# Reviewing a nanobody against ApaG

The target is ApaG, annotated as a Co2+/Mg2+ efflux protein, from a Flavobacteriales bacterium.

Target sequence: MESLTTEGVEVTVKNNFEEELSDPTKPEFIFSYQISIKNDNNYPIQLLSRKWFVFDSKGDHYEVEGNGVIGKQPKLNPENSHKYESGTSLTSPIGRMRGYYIMENMISKEKFKVYIPEFDLIAPFVLN

Starting nanobody: EVQLVESGGGLVQAGGSLRLSCVASGITDWRFPFAWYRQPPGNERDWVATIALRSTDYADSVKGRFTVSRDNAKNTLYLQMNSLEPEDTATYYCWDDENQIWGQGTLVTVSS

The site spans several strands and adjoining loops. The target's acidic Glu18, Glu28 and Glu85 face CDR1 and CDR2, its Arg50 meets CDR3, and its Ile70 and Gly71 lie against both framework and CDR residues. Numbering is sequential along each chain rather than by an antibody scheme.

All structures and outcomes here are computed predictions, not laboratory measurements.

## 1. Positions 54 and 97

Replacing the binder's arginine 54 to lysine and aspartate 97 to phenylalanine gives a far poorer predicted binder. No reliable pose emerges. Lysine keeps the charge that pairs with target Glu18, but phenylalanine cannot reproduce Asp97's salt bridge to target Arg50, a plausible cost.

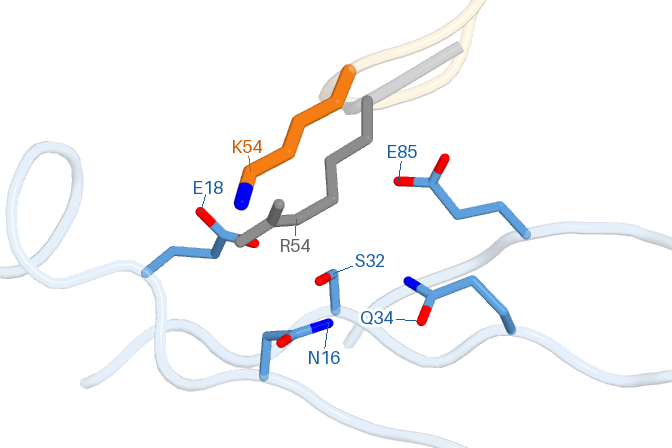
Arginine 54 to lysine, overlaid on the earlier pose near target Asn16, Glu18 and Glu85, with the old side chain gray, the new orange and target residues blue. These views use one predicted model apiece and draw its polar contacts as dashes; some don't hold up in repeat predictions, and the text doesn't count them.

## 2. Positions 54 and 55

With arginine 54 to isoleucine and serine 55 to leucine, the candidate ranks worse. Its placement is uncertain. These nonpolar side chains can supply neither the salt bridge to target Glu18 nor serine's side-chain hydrogen bond to target Glu85.

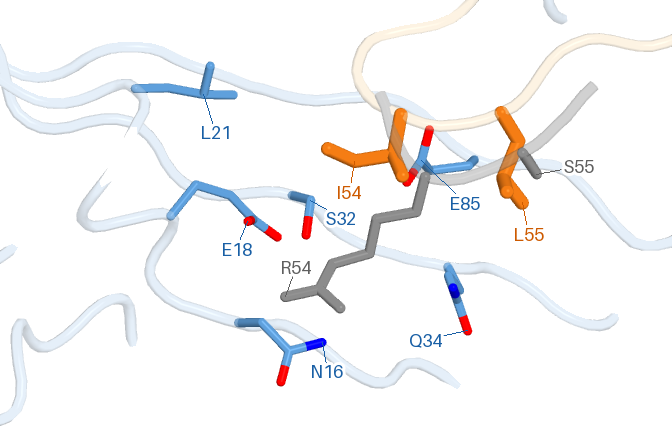
Arginine 54 to isoleucine and serine 55 to leucine near target Glu18 and Glu85.

## 3. Positions 53 and 54

Leucine 53 to lysine with arginine 54 to serine scores far below the starting design. No dependable pose is available to explain why. Leu53 rests against target Glu18 and Leu21, and a charge may be unwelcome there despite the nearby acids.

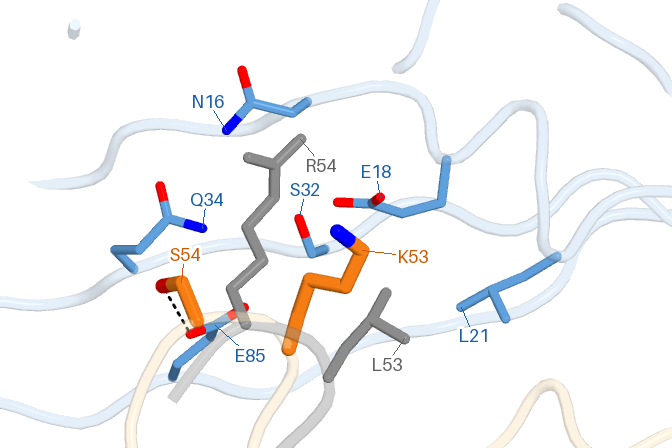
Leucine 53 to lysine and arginine 54 to serine near target Glu18, Leu21 and Glu85.

## 4. Positions 53 and 97

The candidate with leucine 53 to glycine and aspartate 97 to glycine ranks far worse. The model cannot place it with confidence. Removing these side chains presumably sacrifices packing on target Leu21 and the salt bridge to target Arg50, and may loosen both loops.

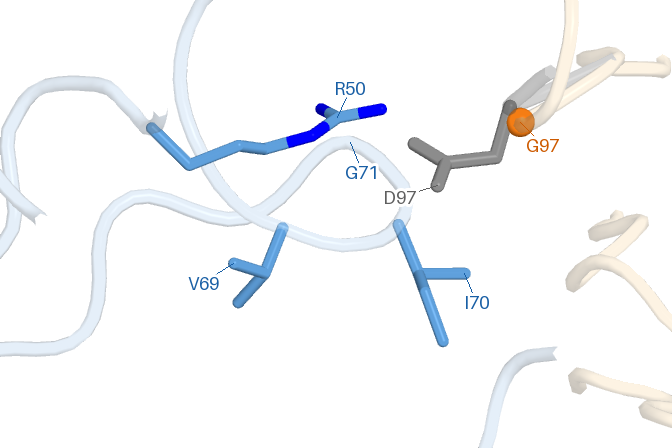
Aspartate 97 to glycine, overlaid on the earlier pose near target Arg50, Ile70 and Gly71.

## 5. Positions 53 and 54

Leucine 53 to valine with arginine 54 to valine makes a far better predicted binder. Position 53 shifts from target Glu18 and Leu21 to Ser32 and Ser86, while position 54 trades its Glu18 salt bridge for packing on that residue. Both keep their backbone hydrogen bonds to target Glu85, though binder Ser55 loses its own.

Compact, beta-branched side chains may seat this loop better against the strands, although neither can be credited alone. Both valines carry forward.

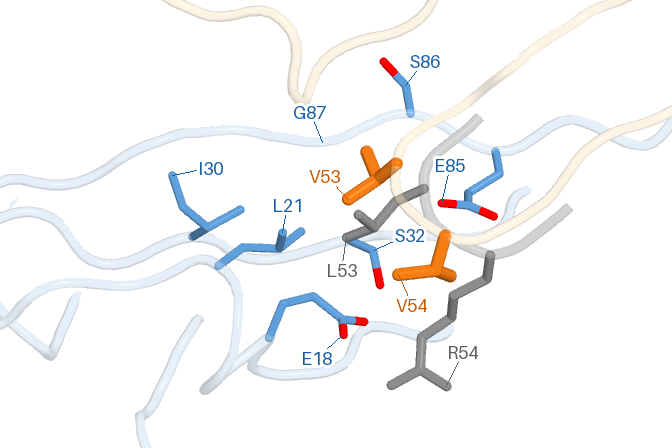
Leucine 53 to valine and arginine 54 to valine near target Glu18, Ser32, Glu85 and Ser86.

## 6. Positions 33 and 100

Proline 33 to threonine plus glutamine 100 to arginine scores far below the best design so far. Thr33 gains a hydrogen bond to the target's Glu85 backbone but leaves Ser86. Arg100 keeps glutamine's bond to the target's Asn67 backbone, yet brings positive charge close to Arg50. Repulsion or the loss of proline's rigidity could be responsible.

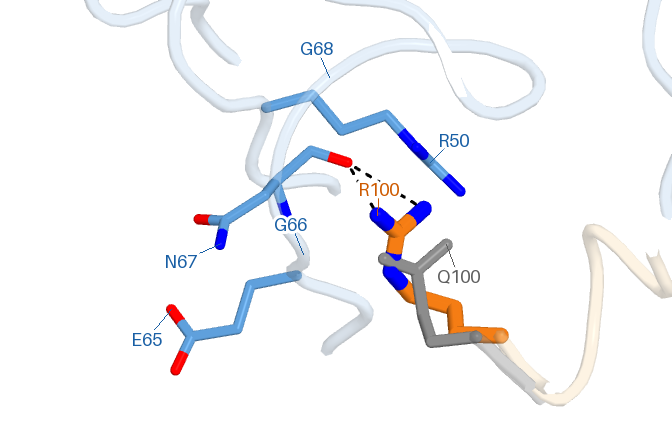
Glutamine 100 to arginine near target Arg50, Gly66 and Asn67.

## 7. Positions 54 and 100

Valine 54 to threonine and glutamine 100 to glutamate together rank worse. Thr54 adds a hydrogen bond to target Glu85, and binder Ser55 regains its backbone bond there. Glu100 loses the packing on target Gly66 and forms no salt bridge with Arg50, which may outweigh those gains.

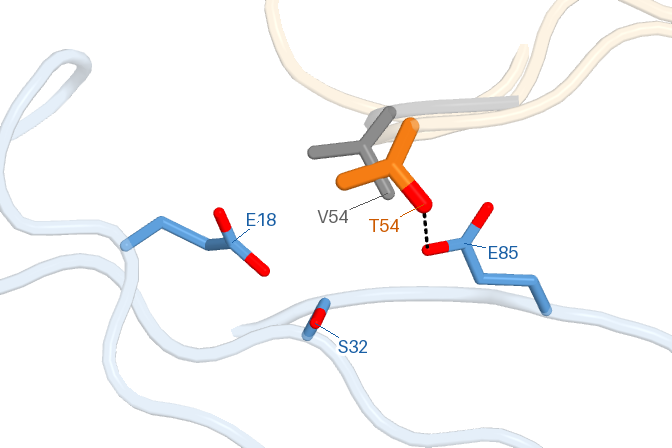
Valine 54 to threonine near target Glu18, Ser32 and Glu85.

## 8. Positions 33 and 53

Proline 33 to valine with valine 53 to proline is a far poorer predicted binder. Val33 still touches target Ile70 and Ser86, but Pro53 has no amide hydrogen and loses the backbone bond to Glu85. Binder Arg31 also loses its Leu21 hydrogen bond, Glu28 salt bridge and Ile30 contact, suggesting a disturbance that spreads along CDR1.

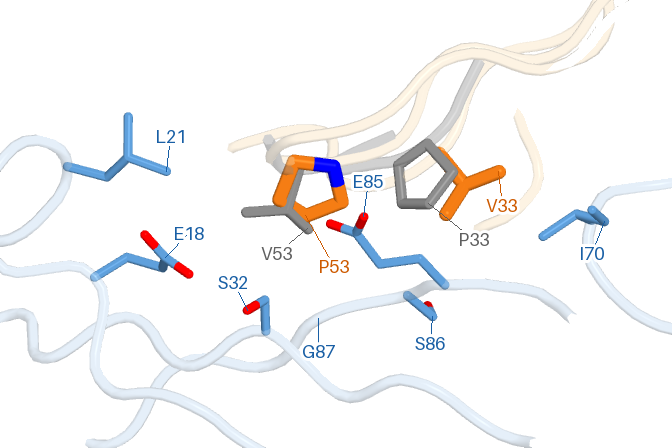
Proline 33 to valine and valine 53 to proline near target Ile70, Glu85 and Ser86.

## 9. Positions 29 and 32

Aspartate 29 to asparagine with phenylalanine 32 to leucine ranks better. Asp29 sits near the like-charged target Glu28, whereas neutral Asn29 hydrogen-bonds to it, a likely benefit. Leu32 keeps the packing on target Gly87 and Thr88 while giving up Ser89, and binder Ser55 recovers its backbone bond to Glu85. This becomes the best design so far.

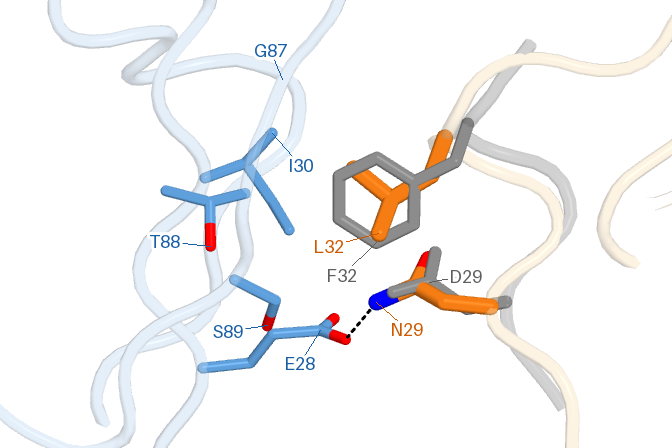
Aspartate 29 to asparagine and phenylalanine 32 to leucine near target Glu28, Gly87 and Thr88.

## 10. Positions 50 and 55

With threonine 50 to aspartate and serine 55 to proline, the candidate scores far below the best design so far. Its pose is unresolved. Aspartate would put charge against the hydrophobic target Ile70, and proline lacks the donors with which serine can bond to target Glu85.

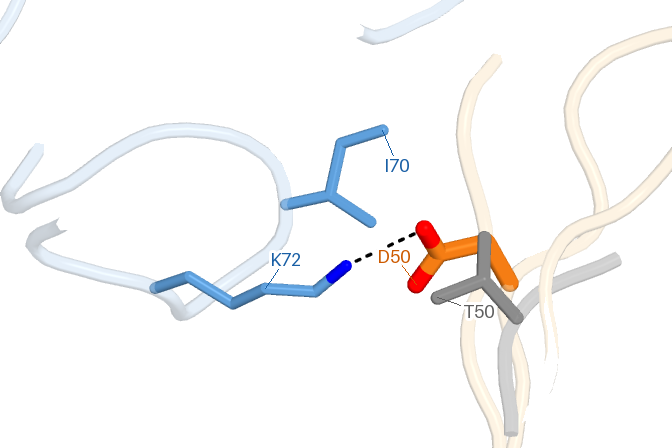
Threonine 50 to aspartate near target Ile70 and Lys72.

## 11. Positions 32 and 33

Leucine 32 to serine plus proline 33 to methionine ranks far worse. Met33 keeps proline's partners, but little Ser32 no longer holds contact with target Gly87 and Thr88. Binder Arg31 also comes away from target Leu21 and Ile30, so bulk at 32 or rigidity at 33 may support its position.

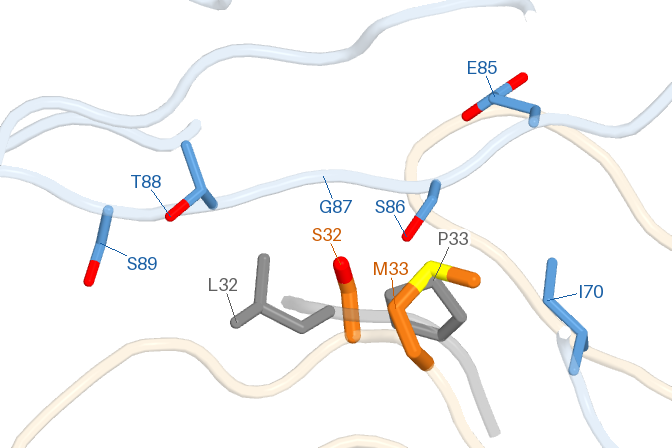
Leucine 32 to serine and proline 33 to methionine near target Ile70, Ser86, Gly87 and Thr88.

## 12. Positions 32 and 53

A far poorer predicted binder results from leucine 32 to proline and valine 53 to phenylalanine. Pro32 makes no lasting contact. Phe53 leaves target Ser32 and its Glu85 backbone bond for Ile30, Gly87 and Thr88, while binder Arg31 loses Leu21 and Ile30. The ring appears to intrude on space CDR1 normally fills.

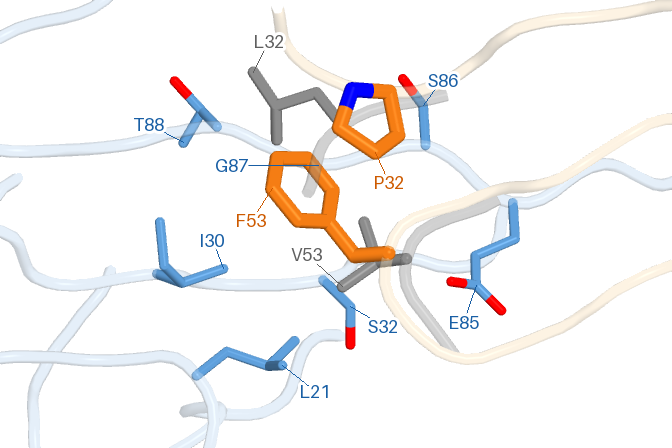
Leucine 32 to proline and valine 53 to phenylalanine near target Ile30, Glu85, Gly87 and Thr88.

## 13. Positions 31 and 32

Arginine 31 to lysine with leucine 32 to methionine scores above the best design so far. Lys31 keeps the salt bridge to target Glu28 and the bond to Leu21's backbone, though it stops packing on Leu21 and approaches the like-charged Lys26. Flexible Met32 adds target Ile30 to Gly87 and Thr88, perhaps filling the space better. Binder Gln100 switches its hydrogen bond from Asn67 to Arg50. Both replacements carry forward.

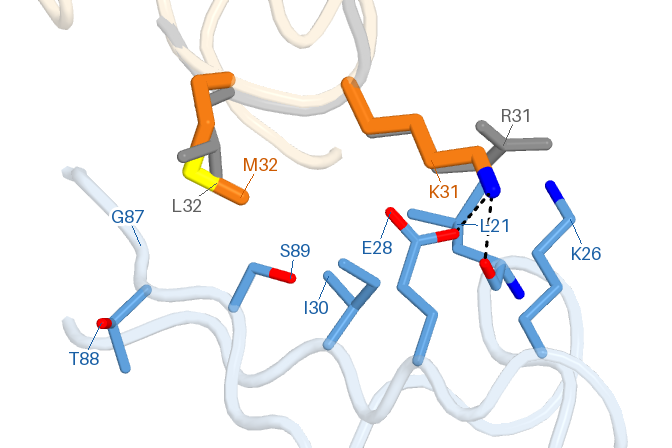
Arginine 31 to lysine and leucine 32 to methionine near target Leu21, Glu28, Ile30 and Thr88.

## 14. Positions 29 and 97

Asparagine 29 to serine and aspartate 97 to serine rank worse together. Neither serine stays in contact with the target. The Glu28 hydrogen bond, Arg50 salt bridge and position 97's hold on Ile70 disappear, probably because serine is short and uncharged.

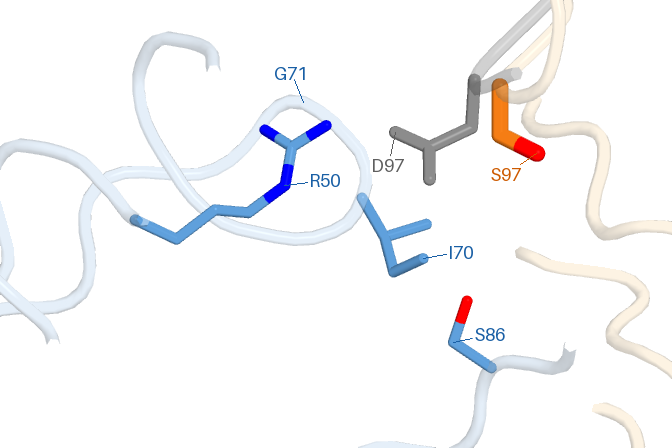
Aspartate 97 to serine near target Arg50, Ile70 and Gly71.

## 15. Positions 54 and 55

Valine 54 to threonine with serine 55 to threonine ranks about level with the best design so far. Thr54 again adds a hydrogen bond to target Glu85, and Thr55 keeps serine's bonds while adding packing there. The added contacts bring no clear gain, but small hydroxyl side chains seem tolerated. The replacements are not kept.

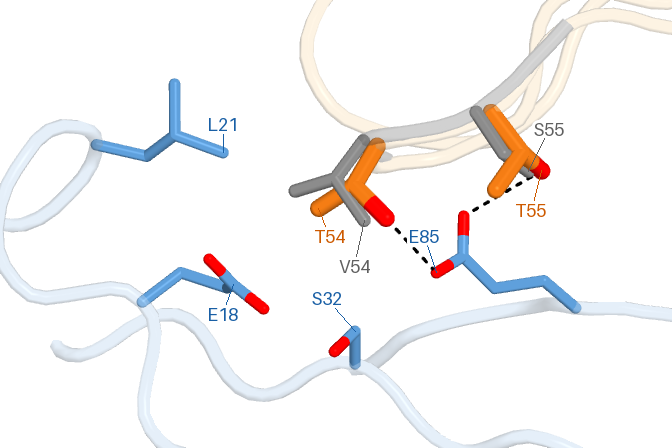
Valine 54 to threonine and serine 55 to threonine near target Glu18 and Glu85.

## 16. Positions 29 and 100

Asparagine 29 to serine with glutamine 100 to aspartate is a poorer predicted binder. Ser29 only grazes target Glu28, and Asp100 loses the bond to target Arg50 despite its complementary charge, perhaps for lack of reach. Binder Tyr37 and Asp97 lose their bonds to Ile70's backbone, and a new salt bridge from binder Asp57 to target Lys72 apparently does not compensate.

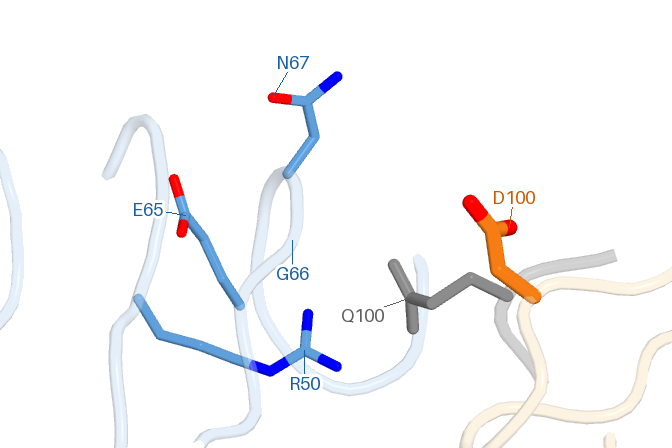
Glutamine 100 to aspartate near target Arg50, Gly66 and Asn67.

## What this target wants

Candidate 13 is the best overall, ranking far above the start with a confidently predicted interface. It differs by Asn29, Lys31, Met32, Val53 and Val54.

Final nanobody: EVQLVESGGGLVQAGGSLRLSCVASGITNWKMPFAWYRQPPGNERDWVATIAVVSTDYADSVKGRFTVSRDNAKNTLYLQMNSLEPEDTATYYCWDDENQIWGQGTLVTVSS

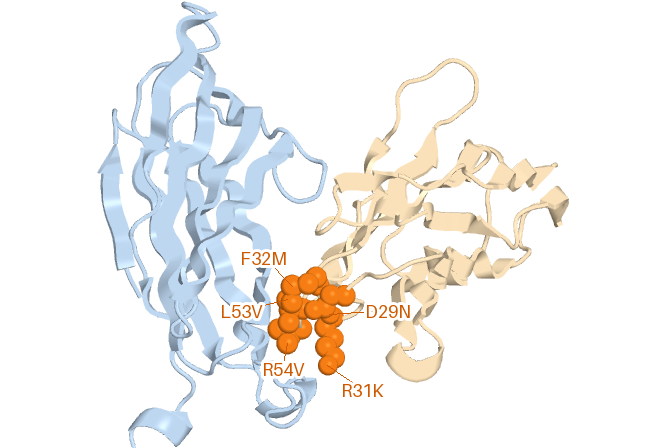
The final complex, with the target pale blue, the binder pale orange and side chains that differ from the start as orange spheres.

Replacements come in pairs, so preferences at single positions remain inferences. In CDR1, the predictions favor a neutral amide at 29 and a positive side chain at 31, both facing target Glu28. They favor a sizeable, flexible hydrophobe at 32, over target Ile30, Gly87 and Thr88, followed by proline at 33.

In CDR2, they favor compact side chains that preserve backbone bonding to target Glu85: valine at 53, then valine and serine at 54 and 55, or threonine at both. In CDR3, Asp97 and Gln100 suit target Arg50. Binder Tyr37, Thr50 and Trp95 cover the target's Ile70–Gly71 stretch and Trp47 meets Lys72, though of these only Thr50 is varied.

The predictions argue against proline at 32, 53 or 55, serine at 29 or 32, a ring at 53, charge at 50, 53 or 100, and removing the acid at 97.